Client: One target tyrosine sits where the binder's N terminus and first two helices meet the site. The target is a T9SS type A sorting domain-containing protein from Prevotellaceae, and the binder is a 77-residue minibinder.

Target sequence: MTTIASDNFSRYQVSPNPTRDGYVNVRVELTELDALVLRLYAPNGALLQTEQHDADNYHATRLYLPVAGTYVLEMLSRGTKRSVKLIRR

Starting binder: SIMDEFKAIFLKLAKEAGVKDPEAAYKTFITLFFAGLDEEFPDNEGANEGPYSSDDFYDKMRAFLIKMSKEYLAKIA

Folding the sequences together gives this model.
């Protein structure tokens, strides 16, 4: 039996999105006390940045998008992945 | 990673379509794909806040990648 309802991500928020100055605040709330990995991909698909955050129920950080365009943020905790589109205008 | 998976999907489809240089095709394609994400998902749905369980934005993005890969490769093959 595969449990897909078992999701470590209780809530996540990115703001402002779109961003005009390139800064995006990322807030992630986890159901368990866990590490969080963030991977930010540039508009050309290249991995721009990886952040590793130590175990916590709540993670807050700020990302910088150096050029206008569409980015993908991958959020990973305990094998669960979430993706978010980030936009700099 | 997500992008390694997406590249592998595109490269497989490109080889099946008979594209001579799949890696070069991917470099052009991926910039179009990222631009297309904004058009395909224009309301930032899934970009600002995640729902609790069963968020499938990744699945929607992957499906869009497959569709767009096939369309692109059909044009250049």
């Amino acid at each position: 039996m595969t449990t897909i309802a078992s999701d470590n991500f209780s809530r996540y928020q990115v703001s402002p999105n779109p961003t005009r100055d390139g800064y995006v605040n990322v807030r992630v709330e986890l159901t368990e006390l866990d590490a969080l990995v963030l991977r930010l991909y540039a508009p050309n698909g290249a991995l721009l940045q990886t952040e590793q955050h130590d175990a916590d129920n709540y993670h807050a950080t700020r990302l910088y998008l150096p050029v206008a365009g569409t980015y993908v943020l991958e959020m990973l905790s305990r094998g669960t992945k979430r993706s978010v589109k980030l936009i700099r205008r | 990673s997500i992008m390694d998976e997406f590249k592998a999907i595109f490269l497989k489809l490109a080889k099946e379509a008979g594209v001579k240089d799949p890696e070069a095709a991917y470099k052009t394609f991926i910039t179009l794909f990222f631009a297309g994400l904004d058009e395909e998902f224009p309301d930032n749905e899934g970009a600002n806040e995640g729902p609790y369980s069963s968020d499938d934005f990744y699945d929607k993005m992957r499906a869009f990648l497959i569709k767009m890969s096939k369309e692109y490769l059909a044009k250049i093959a």

Consultant: That is target Tyr41, touched by binder Ser1, Met3 and Phe34. Elsewhere, a long binder loop follows the target strand around Tyr12. Every structure and effect on binding here is computed rather than measured. Each mutant is compared with the parent sequence, the best design so far.

Client: Does mutating binder isoleucine 30 to valine reduce the hold on the target?

Consultant: No, the predicted hold is about the same, so the parent sequence stays. Ile30 grazes the target's Pro43 to Gly45 loop, and the smaller valine still rests against its Asn44.

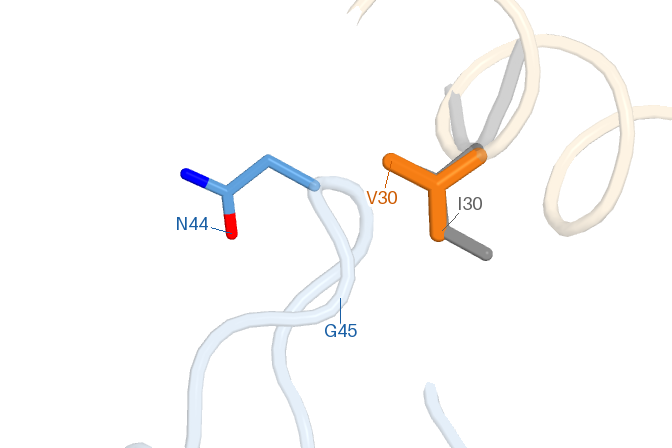
Isoleucine 30 to valine, with the old side chain gray, the new one orange, and target Asn44 and Gly45 blue. In every panel, a dashed line is a polar contact in that particular model; the text counts only contacts that most of the models share.

Client: True or false: isoleucine 2 to threonine with isoleucine 30 to tyrosine costs binding.

Consultant: True, predicted binding falls sharply, and no reliable pose emerges. Threonine may weaken the packing on target Glu74, or tyrosine may crowd the target loop; the effects cannot be separated.

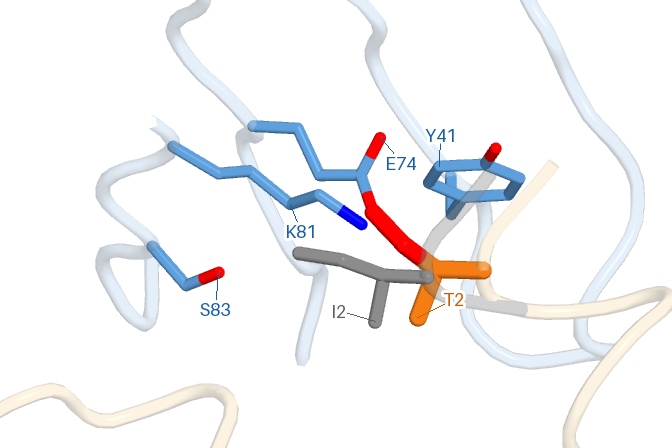
Isoleucine 2 to threonine, with target Tyr41 and Glu74.

Client: Up, down or flat: how does leucine 37 to tryptophan affect binding?

Consultant: Far down in the prediction, with no dependable placement. Leucine lies against target Thr70, where a double ring probably lacks room.

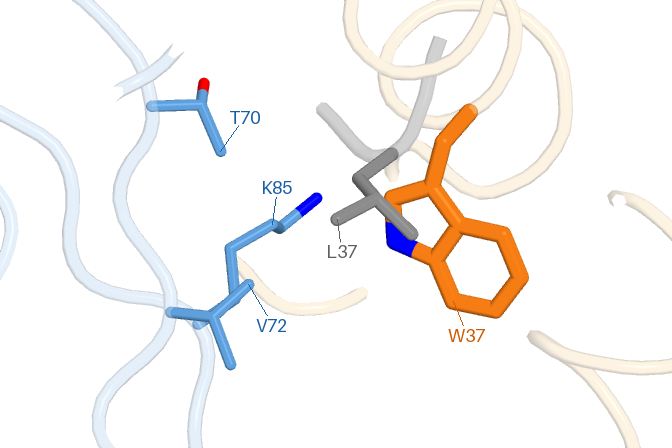
Leucine 37 to tryptophan, with target Thr70, Val72 and Lys85.

Client: Does glycine 50 to proline loosen the hold?

Consultant: No, the modelled hold barely changes, and glycine stays. Proline, which has no amide hydrogen, loses the backbone hydrogen bond with target Tyr12, and binder Asn48 loses its bonds to target Val14 and Asn17. New packing, Pro50 on target Arg11 and binder Tyr52 on target Tyr12, may compensate.

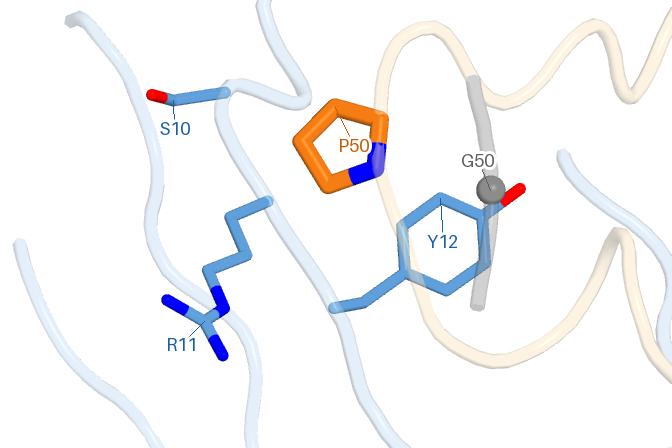
Glycine 50 to proline, with target Arg11 and Tyr12.

Client: True or false: phenylalanine 34 to tyrosine costs binding.

Consultant: True, the predicted loss is large, leaving no credible pose. Phe34 nestles among target Tyr41, Ala42, Pro43, Gly45, Tyr71 and Val72. This snug, mostly nonpolar pocket probably cannot accommodate a hydroxyl.

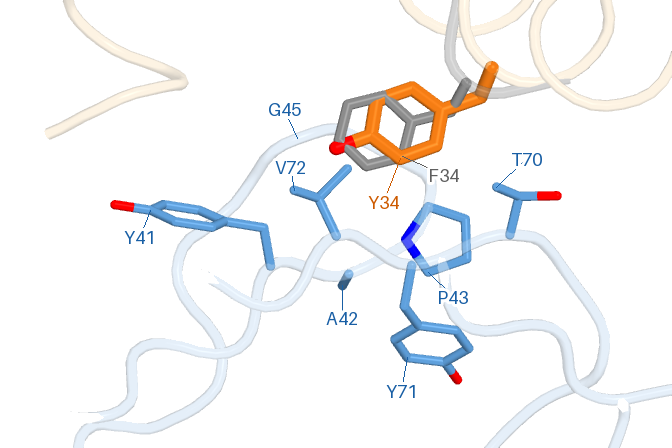
Phenylalanine 34 to tyrosine, with target Tyr41, Pro43 and Val72.

Client: Up, down or flat for tyrosine 58 to serine?

Consultant: Up, by prediction, and Ser58 enters the parent sequence. Tyrosine only brushes target Ser83, whereas serine hydrogen-bonds to it, perhaps because its shorter reach places the hydroxyl better.

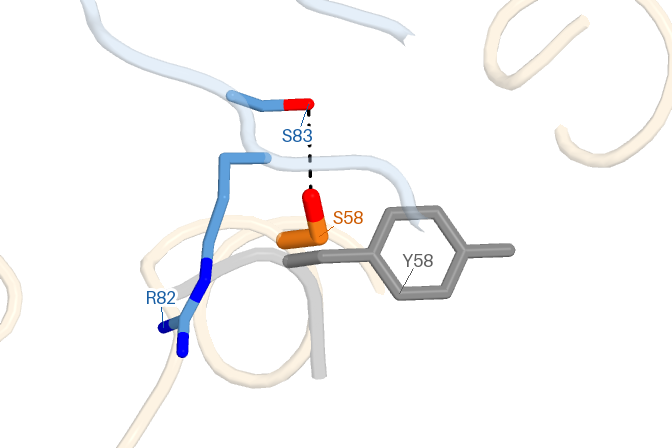
Tyrosine 58 to serine, with target Arg82 and Ser83.

Client: Does aspartate 38 to asparagine with tyrosine 52 to aspartate weaken the hold?

Consultant: Yes, the computed hold is much weaker. Asp38's salt bridges to target Lys85 and Arg89 give way to hydrogen bonds with Thr70 and Lys85, while binder position 52 loses its faint touch on target Arg11. The missing charge at 38 is a plausible cause, though not isolated.

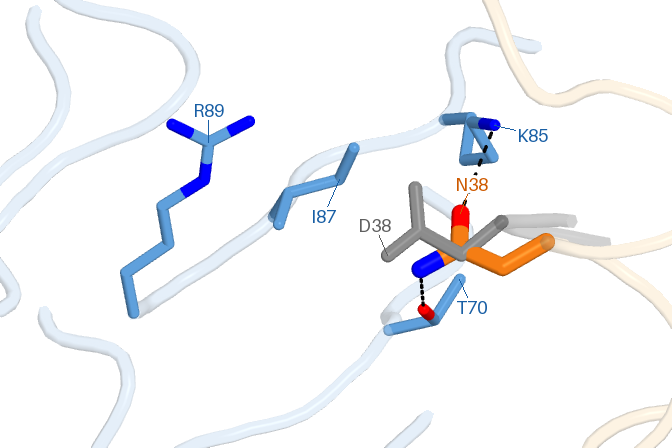
Aspartate 38 to asparagine, with target Thr70, Lys85 and Arg89.

Client: True or false: glutamate 49 to isoleucine with proline 51 to histidine costs binding.

Consultant: True, predicted binding drops steeply, and the pose is uncertain. Isoleucine's side chain cannot replace glutamate's hydrogen bond to target Gln13. Pro51 hardly meets target Ser10 and Arg82 but may shape the binder loop, so either mutation could matter.

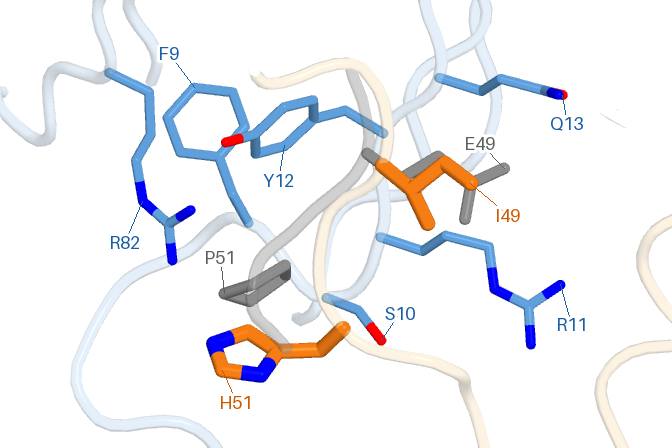
Glutamate 49 to isoleucine and proline 51 to histidine, with target Ser10, Gln13 and Arg82.

Client: Up, down or flat for binder asparagines 44 and 48 both to glycine?

Consultant: Flat in the model, so neither is kept. Binder position 44 has no lasting contact either way. Gly48 gives up bonds to target Val14 and Asn17, but new backbone bonds, from binder Gly46 to target Lys85 and binder Ala47 to target Asn17, may offset that.

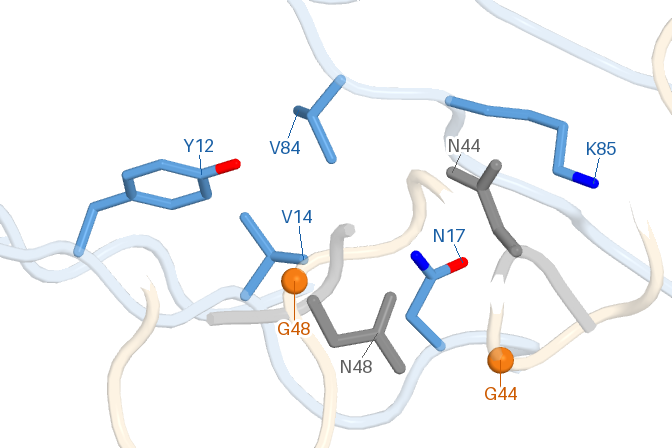
Asparagines 44 and 48 to glycine, with target Val14, Asn17 and Lys85.

Client: Does tyrosine 52 to phenylalanine reduce the hold?

Consultant: No, the predicted hold becomes firmer, and Phe52 is carried forward. Tyrosine skims target Arg11; phenylalanine settles against target Phe9 through Tyr12, Val28, Met75 and Arg82, and makes a backbone bond with Ser10. Shedding the hydroxyl probably makes the ring easier to bury. The gain comes although binder Ser58 loses its bond to target Ser83.

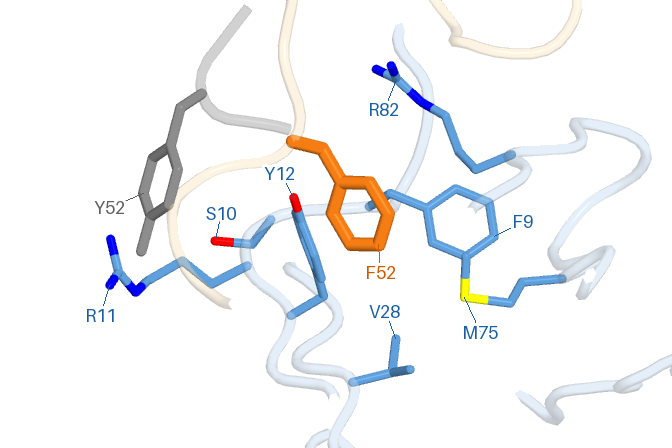
Tyrosine 52 to phenylalanine, with target Phe9, Tyr12, Val28 and Met75.

Client: True or false: isoleucine 30 to valine with binder asparagine 44 to glutamine costs binding.

Consultant: False; it gains predicted binding, and both join the parent sequence. Position 30 still only grazes the target loop and position 44 still has no stable partner, so the contacts do not explain the gain.

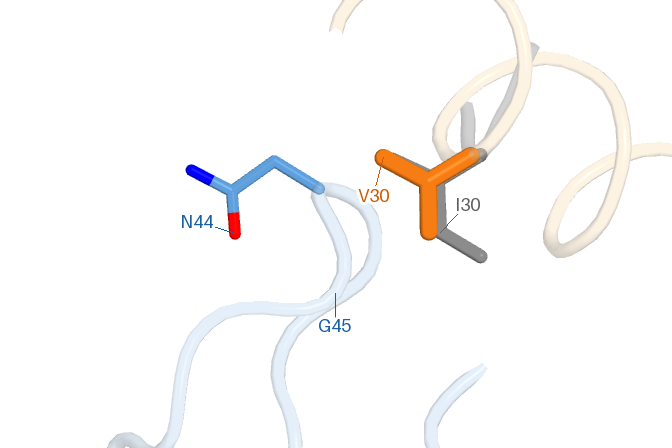
Isoleucine 30 to valine, with target Asn44 and Gly45.

Client: Up, down or flat for glycine 50 to proline in this parent sequence?

Consultant: Down, as computed. Position 50 trades its backbone bond with target Tyr12 for one to Gln13 and packing on Ser15. The loop seems to slide along the strand, and the lost bonds from binder Ala47 and Asn48 to target Tyr12 and Val14 may outweigh the new contacts.

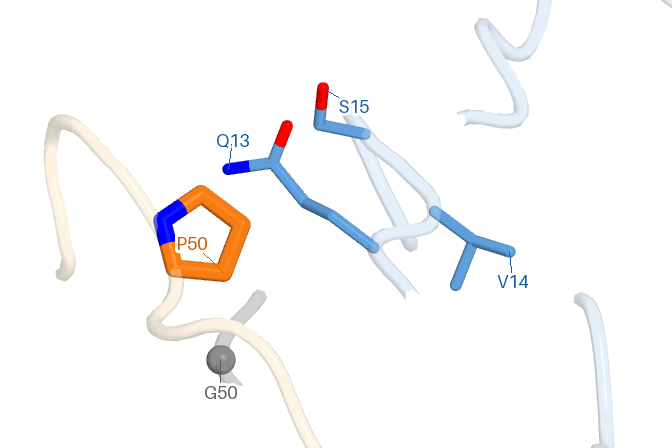
Glycine 50 to proline, with target Gln13, Val14 and Ser15.

Client: Does lysine 27 to glutamate with glycine 50 to proline weaken the hold?

Consultant: Yes, the expected hold is reduced. The contacts rearrange just as with proline alone. Binder position 27 engages the target with neither charge and offers no evident rescue.

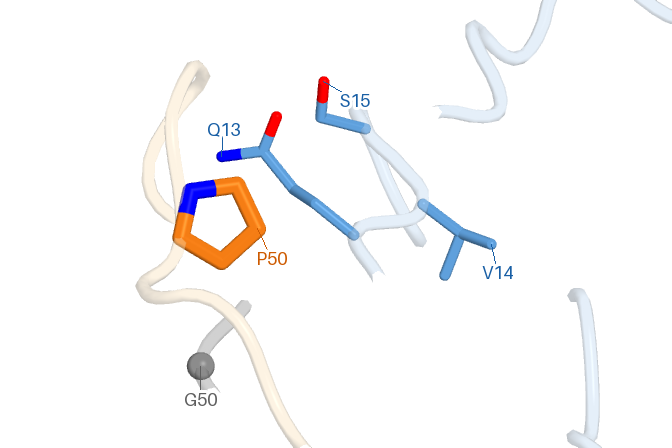
Glycine 50 to proline, with target Gln13 through Ser15.

Client: True or false: lysine 27 to glutamate with glutamate 49 to aspartate costs binding.

Consultant: True, modelled binding is lost. Position 49 swaps its hydrogen bond to target Gln13 for a salt bridge with Arg11, binder Ala47 releases target Tyr12, and position 27 remains unengaged. A new salt bridge need not mean a net gain.

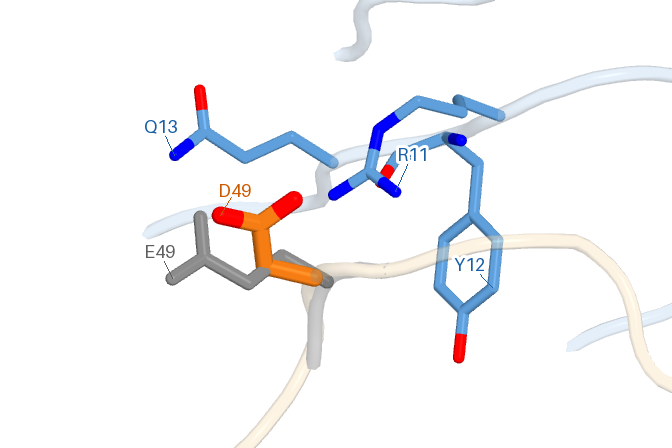
Glutamate 49 to aspartate, with target Arg11, Tyr12 and Gln13.

Client: Up, down or flat for glutamate 49 to aspartate, glycine 50 to proline and alanine 63 to proline together?

Consultant: Up in the prediction, and all three are kept. Asp49 retains the hydrogen bond to target Gln13, while Pro50 leaves Tyr12 to bond with Gln13 and lie against it and Ser15. Binder Asp43 takes over the salt bridge to target Lys85 from Asp38, and position 63 still has no persistent contact. The loop mutations may suit each other, but none can be credited alone.

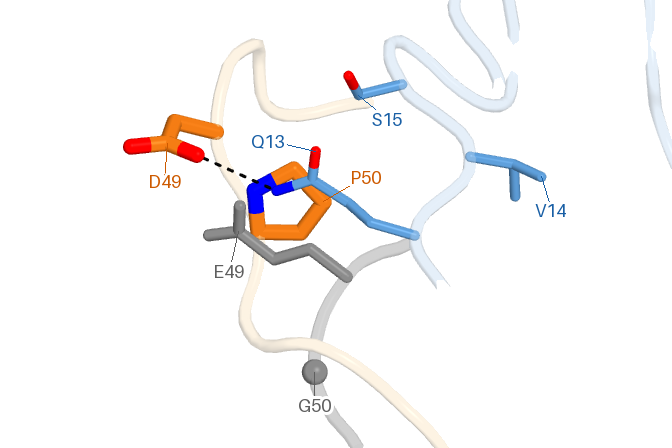
Glutamate 49 to aspartate and glycine 50 to proline, with target Gln13 and Ser15.

Client: Does alanine 47 to asparagine loosen the hold?

Consultant: Yes, the predicted hold is greatly reduced, with no trustworthy pose. Alanine only skims target Ser15, Pro16 and Asn17, so lost contacts explain little; a larger side chain may disturb the loop's fit.

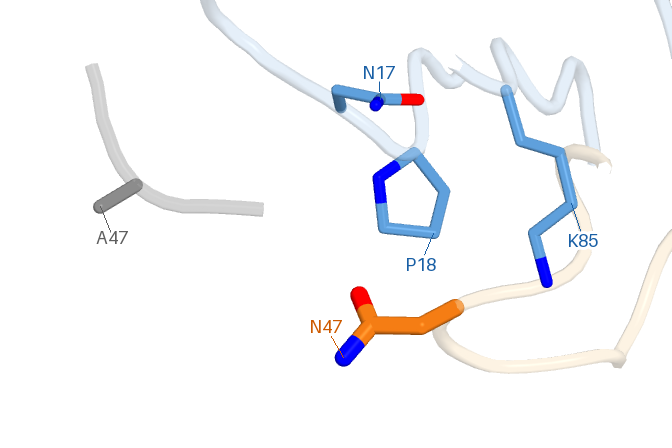
Alanine 47 to asparagine, with target Asn17, Pro18 and Lys85, overlaid on the parent sequence's pose.

Client: True or false: serine 1 to threonine with isoleucine 2 to glutamine costs binding.

Consultant: True, computed binding falls heavily, and no convincing complex forms. Ser1 touches target Arg39 and hydrogen-bonds to Tyr41, while Ile2 meets target Glu74 through packing and a backbone bond. Both mutants with a polar position 2 fare badly, suggesting a nonpolar preference, but each carries another mutation.

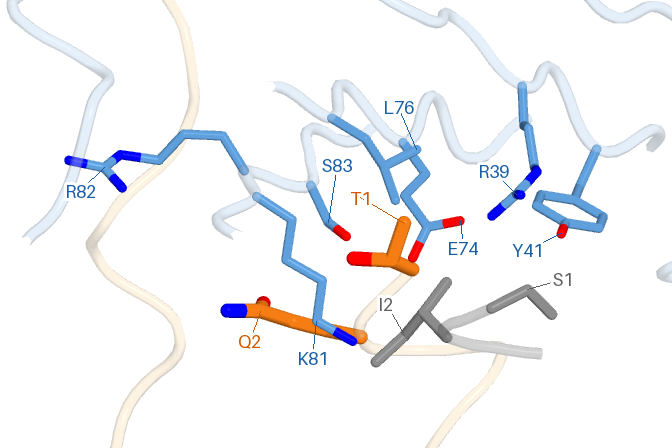
Serine 1 to threonine and isoleucine 2 to glutamine, with target Arg39, Tyr41 and Glu74, overlaid on the parent sequence's pose.

Client: Up, down or flat for aspartate 49 to serine?

Consultant: Down, the model says. The pose shifts, with serine bonding to target Tyr12 instead of Gln13. Binder Pro50 also lets go of Gln13, and Asn48 loses its bond to target Ser15. The acid may help keep the loop aligned.

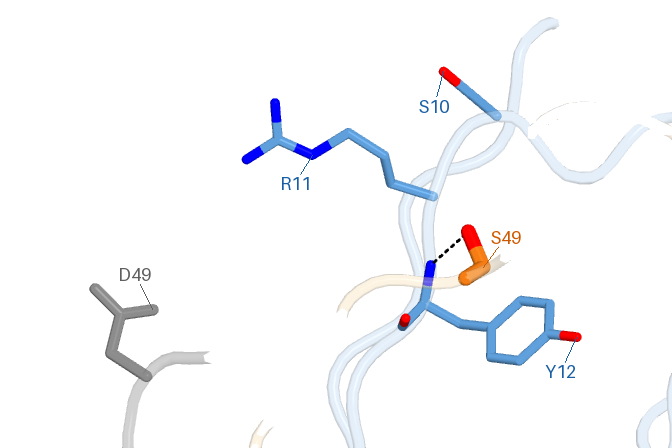
Aspartate 49 to serine, with target Ser10, Arg11 and Tyr12.

Client: Does aspartate 55 to serine reduce the hold?

Consultant: Yes, the predicted hold weakens. Asp55 bonds through its backbone to target Tyr12, whereas serine keeps no regular contact. Since serine has the same backbone, aspartate's side chain probably acts indirectly, through loop shape.

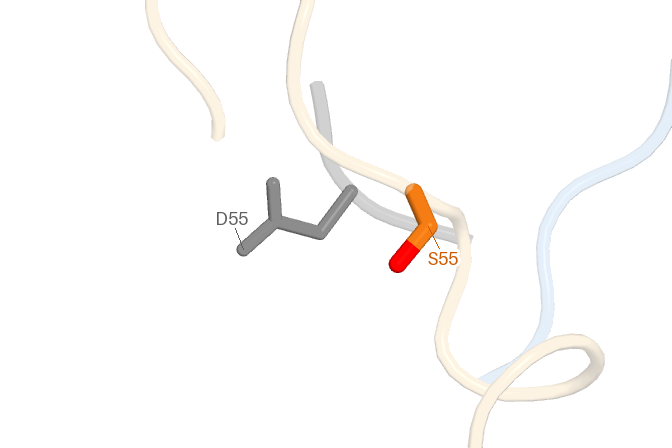
Aspartate 55 to serine, with no target residue near enough to be drawn.

Client: Which design comes out best overall?

Consultant: The one carrying Val30, Gln44, Asp49, Pro50, Phe52, Ser58 and Pro63. It is predicted to bind far better than the start, with a confidently modelled interface.

Final binder: SIMDEFKAIFLKLAKEAGVKDPEAAYKTFVTLFFAGLDEEFPDQEGANDPPFSSDDFSDKMRPFLIKMSKEYLAKIA

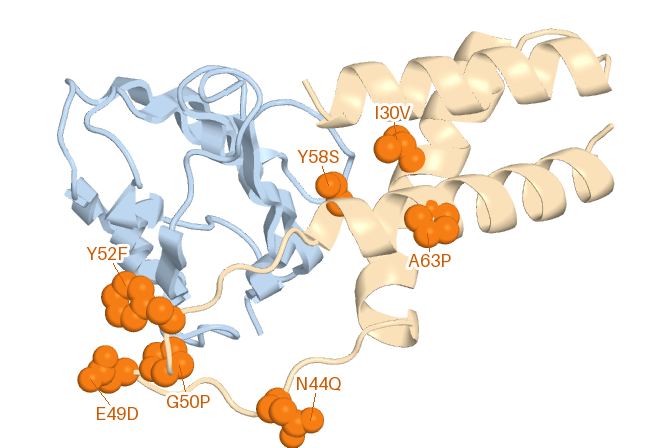
The final complex, with the target pale blue, the binder pale orange and mutated side chains as orange spheres.

Client: What does this target want from a binder?

Consultant: On the binder's helices, the predictions favor closely fitting nonpolar side chains: Phe34 in the pocket by target Tyr41, Leu37 against target Thr70 and, less certainly, Ile2 on target Glu74. They also favor acids facing the basic patch, binder Asp38 with target Arg89 and binder Asp43 with target Lys85.

In the binder loop, they favor phenylalanine at 52, which ends up against target Arg11 to Gln13, Arg27 and Glu29, along with a small Ala47, an acid at 49 reaching target Gln13, and Asp55. Just beyond the loop, serine is preferred to tyrosine at 58.

They disfavor a ring hydroxyl at 34 or 52, tryptophan at 37, asparagine at 47, and serine at 49 or 55. Proline at 50 depends on its setting, and is favored only in company with Asp49 and Pro63.